Designing a minibinder against PilT

The target is the twitching motility protein PilT from Amygdalobacter, possibly a single domain of it.

Target sequence: MLKLIVGVKGSGKTSRLVDELNKQANGPERNIICIERGNRLDLLVNPRVRLIDINEYPVHSLEQLLSFIAGLNARDYDITDIFIDSICKVADIKIQEVNIKDFLEQLALLSNQTKTIITGIVTSDVADLDPSLKQYIE

Starting binder sequence: NRYEEGLSEEERALVEEARELGFPEVVVASLAFSVLSAKNGGVFAFFYMPPKSSEEKEKFERFNEIVEELKKLAQ

A model of the two together, with the target as the first chain:
């Protein structure tokens, strides 16, 4: 299942993601990864969550991010949840320059195939997103 | 890994060589996924791994050659 946290800069998206991430980390049999660029979340998240700083990998497109996420699931098929703060920052792209809808549809398919709940932040006004993406928004 | 099942014998041999070079499984699995994506009409989008030291130079050069070969085969 793909879930999106959408909002403009400063609308509390990271706080909502951290709250959900920490809530899930208290659940039984959860194996949780959070992908970020940098280490801003290190002091905010439950120590049981595995933080990945995407700077350790040269990911600079949505296609490369999709391949990376697929590789995580193939390495560790016990992963139950992947959190992404944020999709555009982690992929190092500008939302206006990419087909974010195509990527999110592919990410939803990967989520279903791998039985992994994927929660991603998209920094955008909801009104600017393709209406078909509203099915993924929390 | 699950993405290797859709590869040809030649492609699987190259992916296995990358694994034997000692790269992390996330990297090897991402490579296999990229090959499958390209074979199914997608884009071959994989990142090249820069060497971290002169001792690792041959390992990384061989890995990058494997990536180029897989890209050609997946066309």

All structures and binding effects described here are predicted by a model, and none has been measured.

What do the binder substitutions S37R, in helix 3, and V43N, in a loop, do when neither original residue has a steady contact with the target? Together they are expected to help. R37 forms a hydrogen bond with target Q106, while N43 finds no lasting partner. The longer reach of arginine is a plausible cause, though the two changes are not tested apart. This mutant becomes the reference, the best design so far and the base for further substitutions.

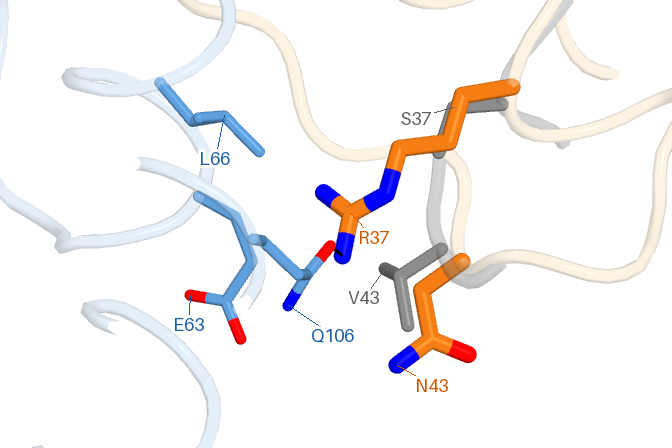
Binder S37R and V43N with target E63, L66 and Q106, showing old side chains in gray, new ones in orange and target residues in blue. These views use one predicted model apiece and draw its polar contacts as dashes; the discussion ignores those that don't recur across predictions.

Binder R2, in helix 1, rests against target Y77, while binder A18, in helix 2, has no regular target contact. What follows from R2K with A18I? Predicted affinity is lower, and the reference stays. The model cannot place this mutant reliably, so no contacts are available to explain the loss.

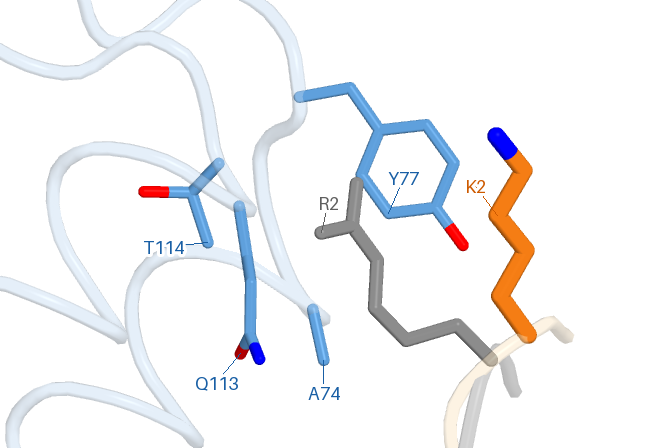
Binder R2K, overlaid on the reference pose, with target A74, Y77, Q113 and T114.

Binder F33, in helix 3, lies against target L66, S67 and A70, and binder loop residue F47 meets target P58, V59 and Q64. How does F33S with F47L fare? The predicted effect is strongly negative. No dependable bound arrangement emerges. Both aromatic rings give way to smaller side chains, which probably cover less of the target, but the loss cannot be assigned to either alone.

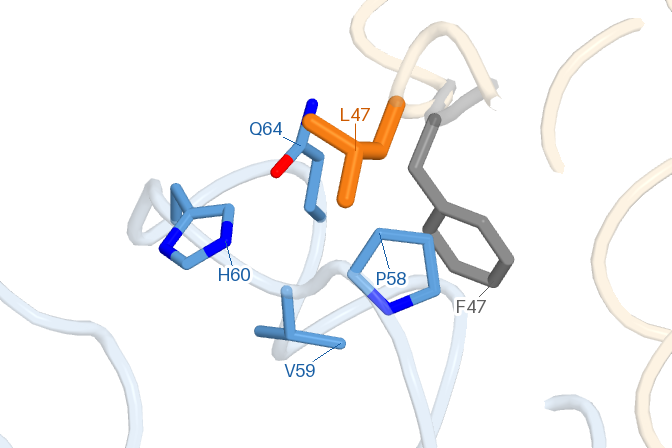
Binder F47L, overlaid on the reference pose, with target P58, V59, H60 and Q64.

Binder Y3, in helix 1, contacts target A70 and A74, sharing the former with binder F33. What happens with Y3F and F33E? The pair is expected to hurt badly, and the binder's position becomes uncertain. Y3F removes only a hydroxyl, whereas F33E brings a charge to a largely nonpolar patch, making it the likelier cause.

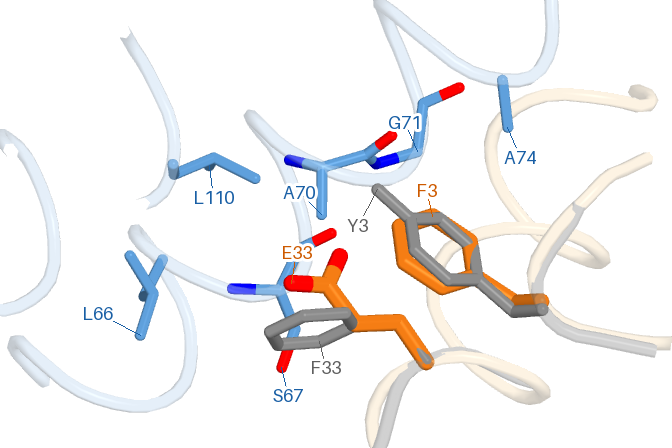
Binder F33E and Y3F, overlaid on the reference pose, with target L66, S67, A70, G71, A74 and L110.

Binder loop residue F46 only grazes target Q64. What does F46E do on its own? Predicted affinity is much higher, and this mutant becomes the reference. The backbone of E46 now hydrogen-bonds to target Q64. Nearby, binder N43 gains a hydrogen bond to target E63, and binder A45 and F47 settle against target Q64 and S67, respectively, although binder S34 loses its hydrogen bond to target S67. Since the new bond at position 46 uses the backbone, glutamate probably acts indirectly: replacing a poorly buried ring with a water-friendly side chain may let the whole loop sit better.

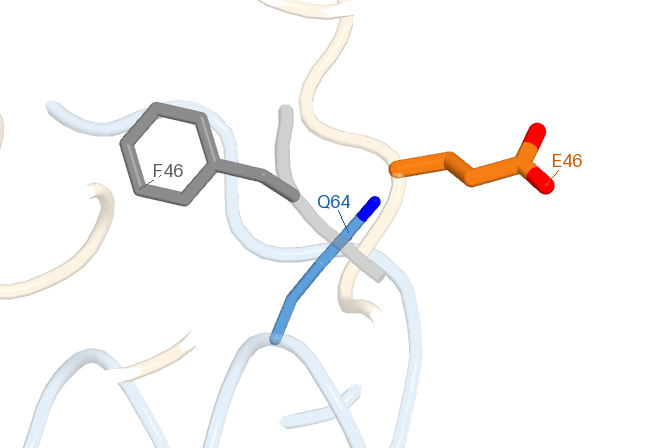
Binder F46E with target Q64.

Binder R37 now lies along target L66 and hydrogen-bonds to target Q106, while binder F47 contacts target P58, Q64 and S67. What is the effect of R37F with F47H? A large drop in affinity is predicted. F37 still contacts target L66 and Q106 but makes no hydrogen bond, and H47 merely brushes target S67. The bond from binder N43 to target E63 goes, while that from binder S34 to target S67 returns. The smaller, more polar histidine may loosen the loop, and the missing bond at position 37 may add to the cost.

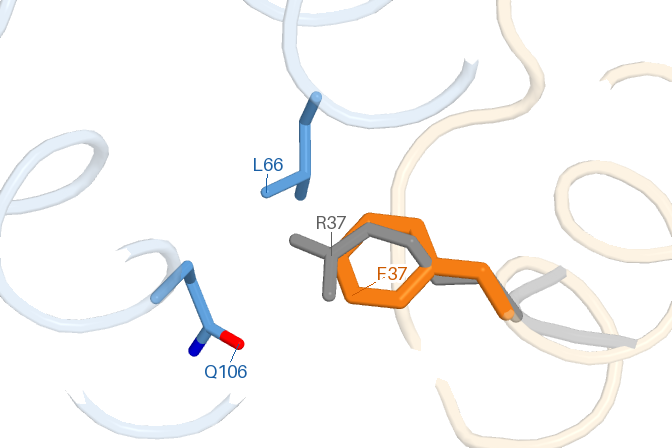
Binder R37F with target L66 and Q106.

Binder V26, in helix 3, sits among target Y57, F68, G71 and L72. What comes of V26R together with R2Q, which alters the contact with target Y77? The predicted effect is large and negative, with no trustworthy model of the complex. A long, charged arginine probably fits poorly in valine's hydrophobic pocket, though R2Q may contribute.

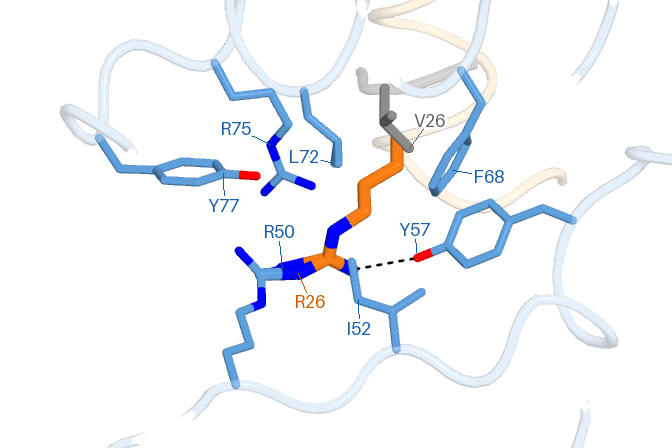
Binder V26R with target R50, I52, Y57, F68, L72, R75 and Y77.

Binder F33 covers target L66, S67 and A70, and binder loop residue Y48 just skims target P58. How do F33I and Y48L change things? They are expected to hurt greatly. I33 keeps target S67 and A70 but no longer reaches L66. Binder N1, Y3 and V26 lose their respective contacts with target A74, A70 and G71. A salt bridge from binder K52 to target E56 and a hydrogen bond from binder S34 to target S67 do not compensate. Position 33 may need the ring's size and shape as well as hydrophobicity, although Y48L could share the blame.

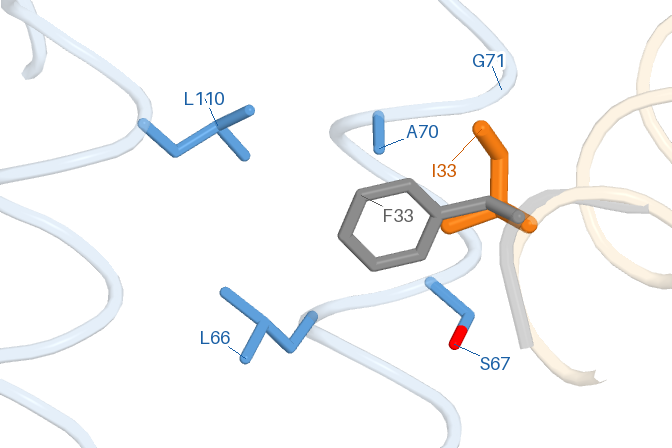
Binder F33I with target L66, S67, A70, G71 and L110.

What if the binder takes V26A, in the pocket lined by target Y57, F68, G71 and L72, and F47M, beside target P58, Q64 and S67? Predicted affinity falls sharply, and the model finds no convincing placement. Both positions stay nonpolar, which suggests that shape matters: alanine may underfill the pocket, and flexible methionine may be a poor stand-in for a flat ring.

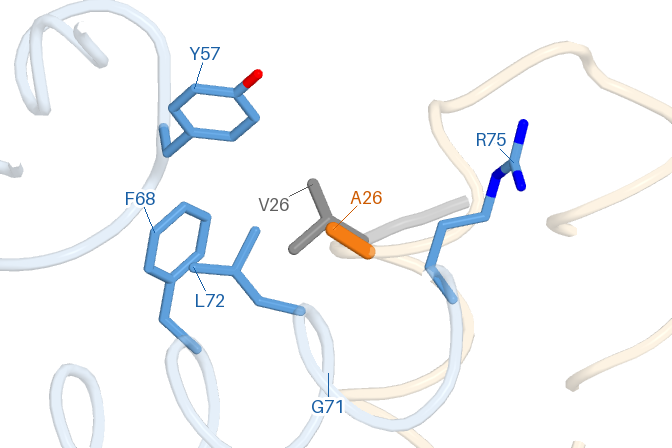
Binder V26A with target Y57, F68, G71, L72 and R75.

Binder S30, in helix 3, nestles against target S67 and hydrogen-bonds to its backbone. What results from S30F with R2P, at the contact with target Y77? The effect on predicted binding is strongly negative, and the bound geometry is unresolved. Phenylalanine cannot make serine's side-chain hydrogen bond and may crowd the target helix, while proline may disturb the binder's first helix.

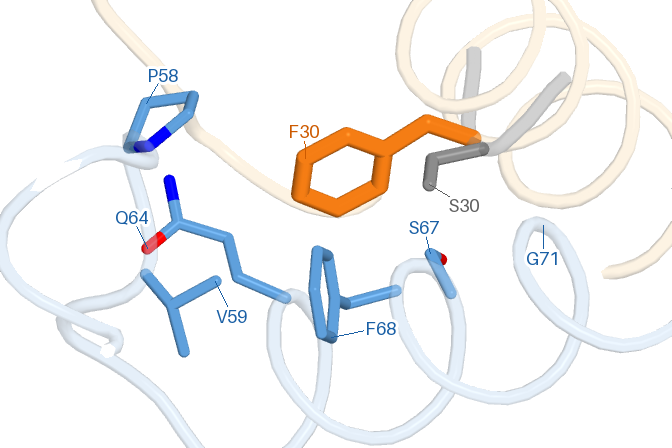
Binder S30F with target P58, V59, Q64, S67, F68 and G71.

How does the binder respond to R2K, next to target Y77, combined with F33E, over target L66, S67 and A70? Predicted affinity is far lower, and the mutant cannot be positioned with any certainty. F33E has now fared badly with different companions, which supports the inference that this patch disfavors a negative charge.

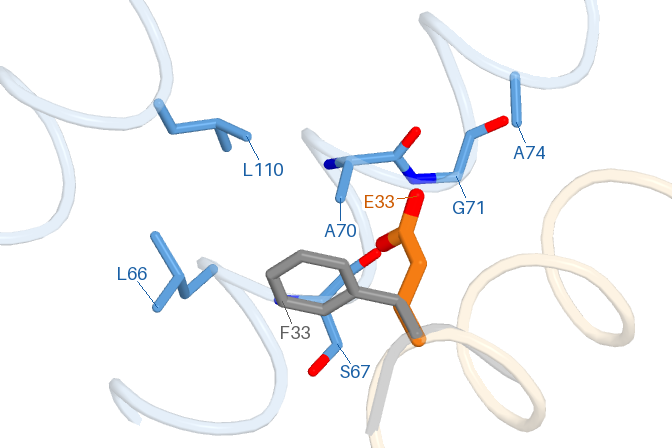
Binder F33E, overlaid on the reference pose, with target L66, S67, A70, G71, A74 and L110.

Binder V27, in helix 3, touches target Y57, and binder R37 engages target L66 and Q106. What do V27W and R37M do? This combination is expected to hurt substantially. W27 reaches target P58 as well as Y57, and binder Y3 gains a hydrogen bond to the backbone of target A70. M37, however, has only glancing contact with target L66 and Q106 and no hydrogen bond. That loss or the bulk of tryptophan may outweigh the added contacts.

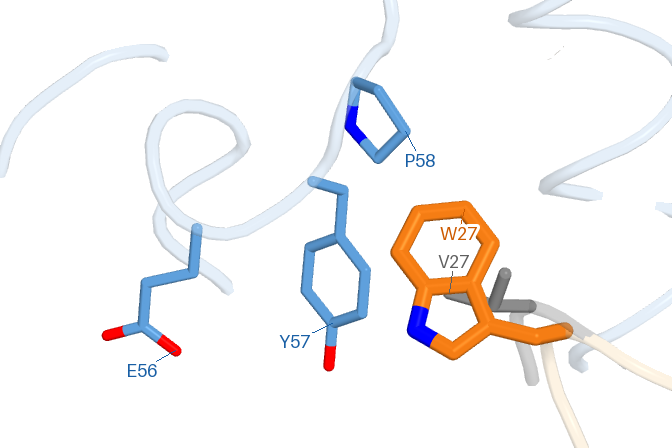
Binder V27W with target E56, Y57 and P58.

Binder A29, in helix 3, faces target G71. What does A29S do? Predicted affinity is about the same, so the reference keeps alanine. S29 retains the contact with target G71, and a salt bridge appears between binder R37 and target E63 without an evident net benefit. Either small side chain seems to fit here.

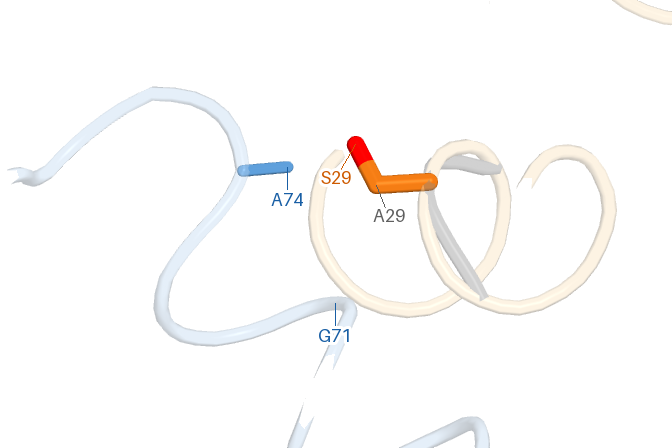
Binder A29S with target G71 and A74.

Binder A18 has no steady partner on the target, whereas binder R37 contacts target L66 and hydrogen-bonds to target Q106. What is the outcome of A18I with R37Y? The predicted effect is positive, and both substitutions enter the reference. I18 still makes no regular target contact, and Y37 lies against target L66 and Q106 without the hydrogen bond, so that bond appears dispensable. Tyrosine's broad ring may suit this surface, though an effect of I18 within the binder cannot be excluded.

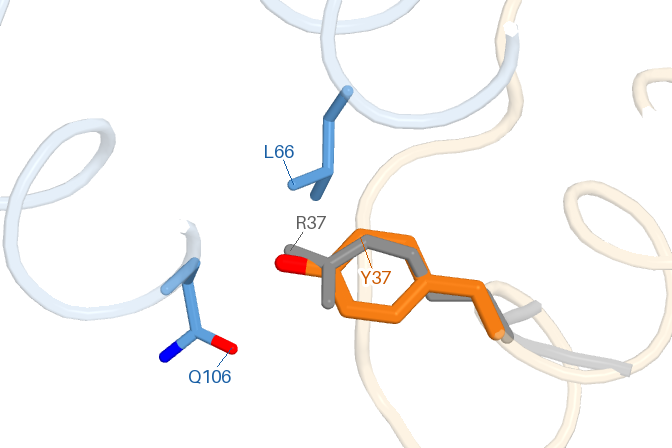
Binder R37Y with target L66 and Q106.

Binder S30 bonds to the backbone of target S67, and binder F47 leans on target P58, Q64 and S67. How does S30M with F47H turn out? Much lower affinity is predicted, with no reliable bound structure. Each change echoes an earlier loss, suggesting that position 30 has little spare room and that position 47 prefers a nonpolar ring, but neither is isolated.

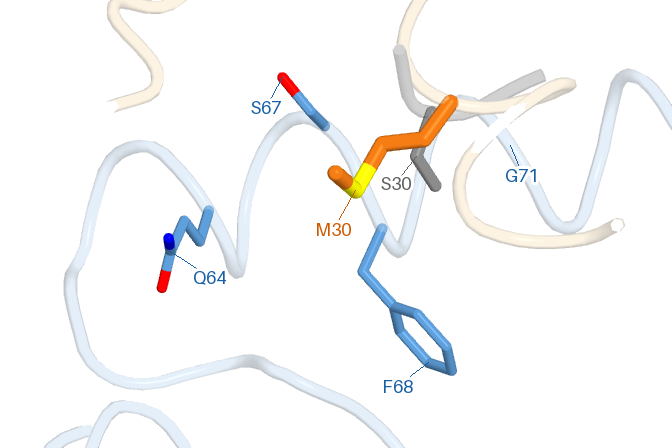
Binder S30M with target Q64, S67, F68 and G71.

Binder F33 spans target L66, S67 and A70, and the backbone of binder E46 bonds to target Q64. What about F33T with E46Q? The pair is expected to hurt severely, leaving the binding mode unclear. Glutamine can offer the same backbone bond, so the missing ring is the stronger suspect, though the lost charge might also matter.

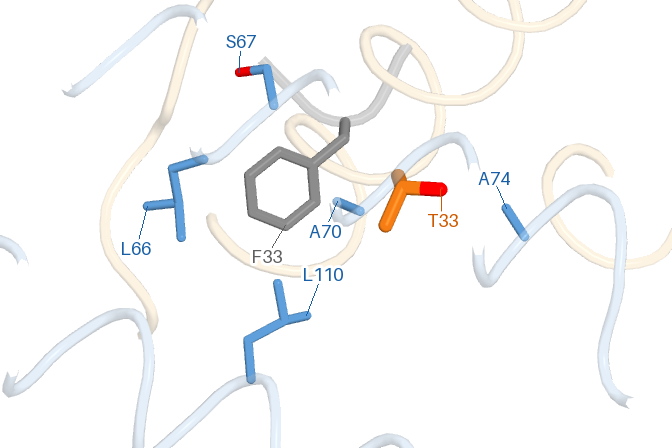
Binder F33T with target L66, S67, A70, A74 and L110.

Binder Y3 rests on target A70 and A74, and binder E25, in helix 3, lies against target R75. What do Y3L and E25D bring? The predicted effect is strongly negative, and the model settles on no credible complex. Leucine lacks tyrosine's flat ring and aspartate is shorter than glutamate, so either may fall short of its partners.

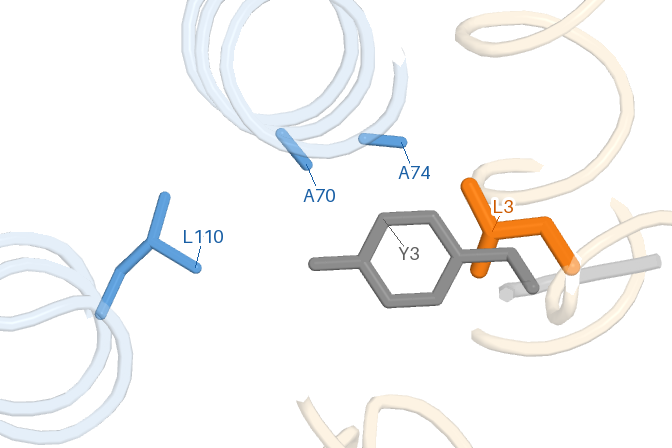
Binder Y3L with target A70, A74 and L110.

The best design overall carries A18I, S37Y, V43N and F46E relative to the start. Its predicted affinity is much higher than that of the starting binder, and its interface is modelled with confidence.

Final binder sequence: NRYEEGLSEEERALVEEIRELGFPEVVVASLAFSVLYAKNGGNFAEFYMPPKSSEEKEKFERFNEIVEELKKLAQ

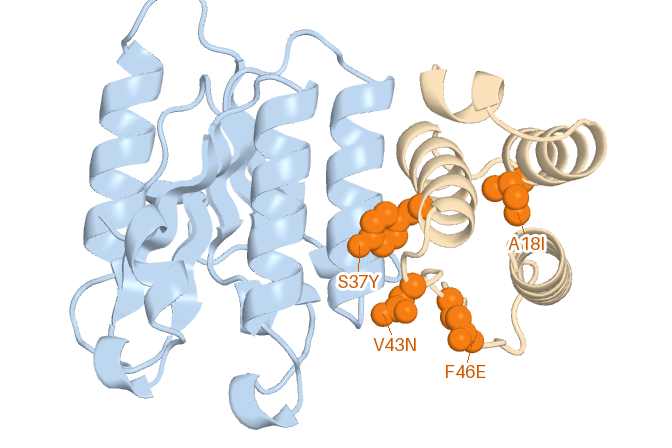
The whole final complex, with the target in pale blue, the binder in pale orange and the side chains that differ from the start as orange spheres.

The predictions favor a binder whose helix 3 fits closely along the target helix running from E63 to R75. That means a compact hydrophobic valine at binder position 26, among target Y57, F68, G71 and L72, and a phenylalanine at 33, over target L66, S67 and A70. Between them, small side chains suit the close approach: alanine or serine at 29, and a hydrogen-bonding serine at 30. At binder position 37, the best design uses tyrosine to reach target L66 and Q106, with arginine a workable alternative. Binder R2, Y3, E25 and V27 line the edges, and no mutant that alters them is predicted to improve binding.

In the binder's loop, the predictions favor polar N43 and E46 near target E63 and Q64, with F47 against target P58, Q64 and S67. F46E is the only gain traced to a single substitution. Every loss comes from a pair, so the things to avoid are inferences: charged or smaller side chains at binder positions 26 and 33, bulk at 30, and replacement of the phenylalanine at 33 or 47, even by another hydrophobic residue.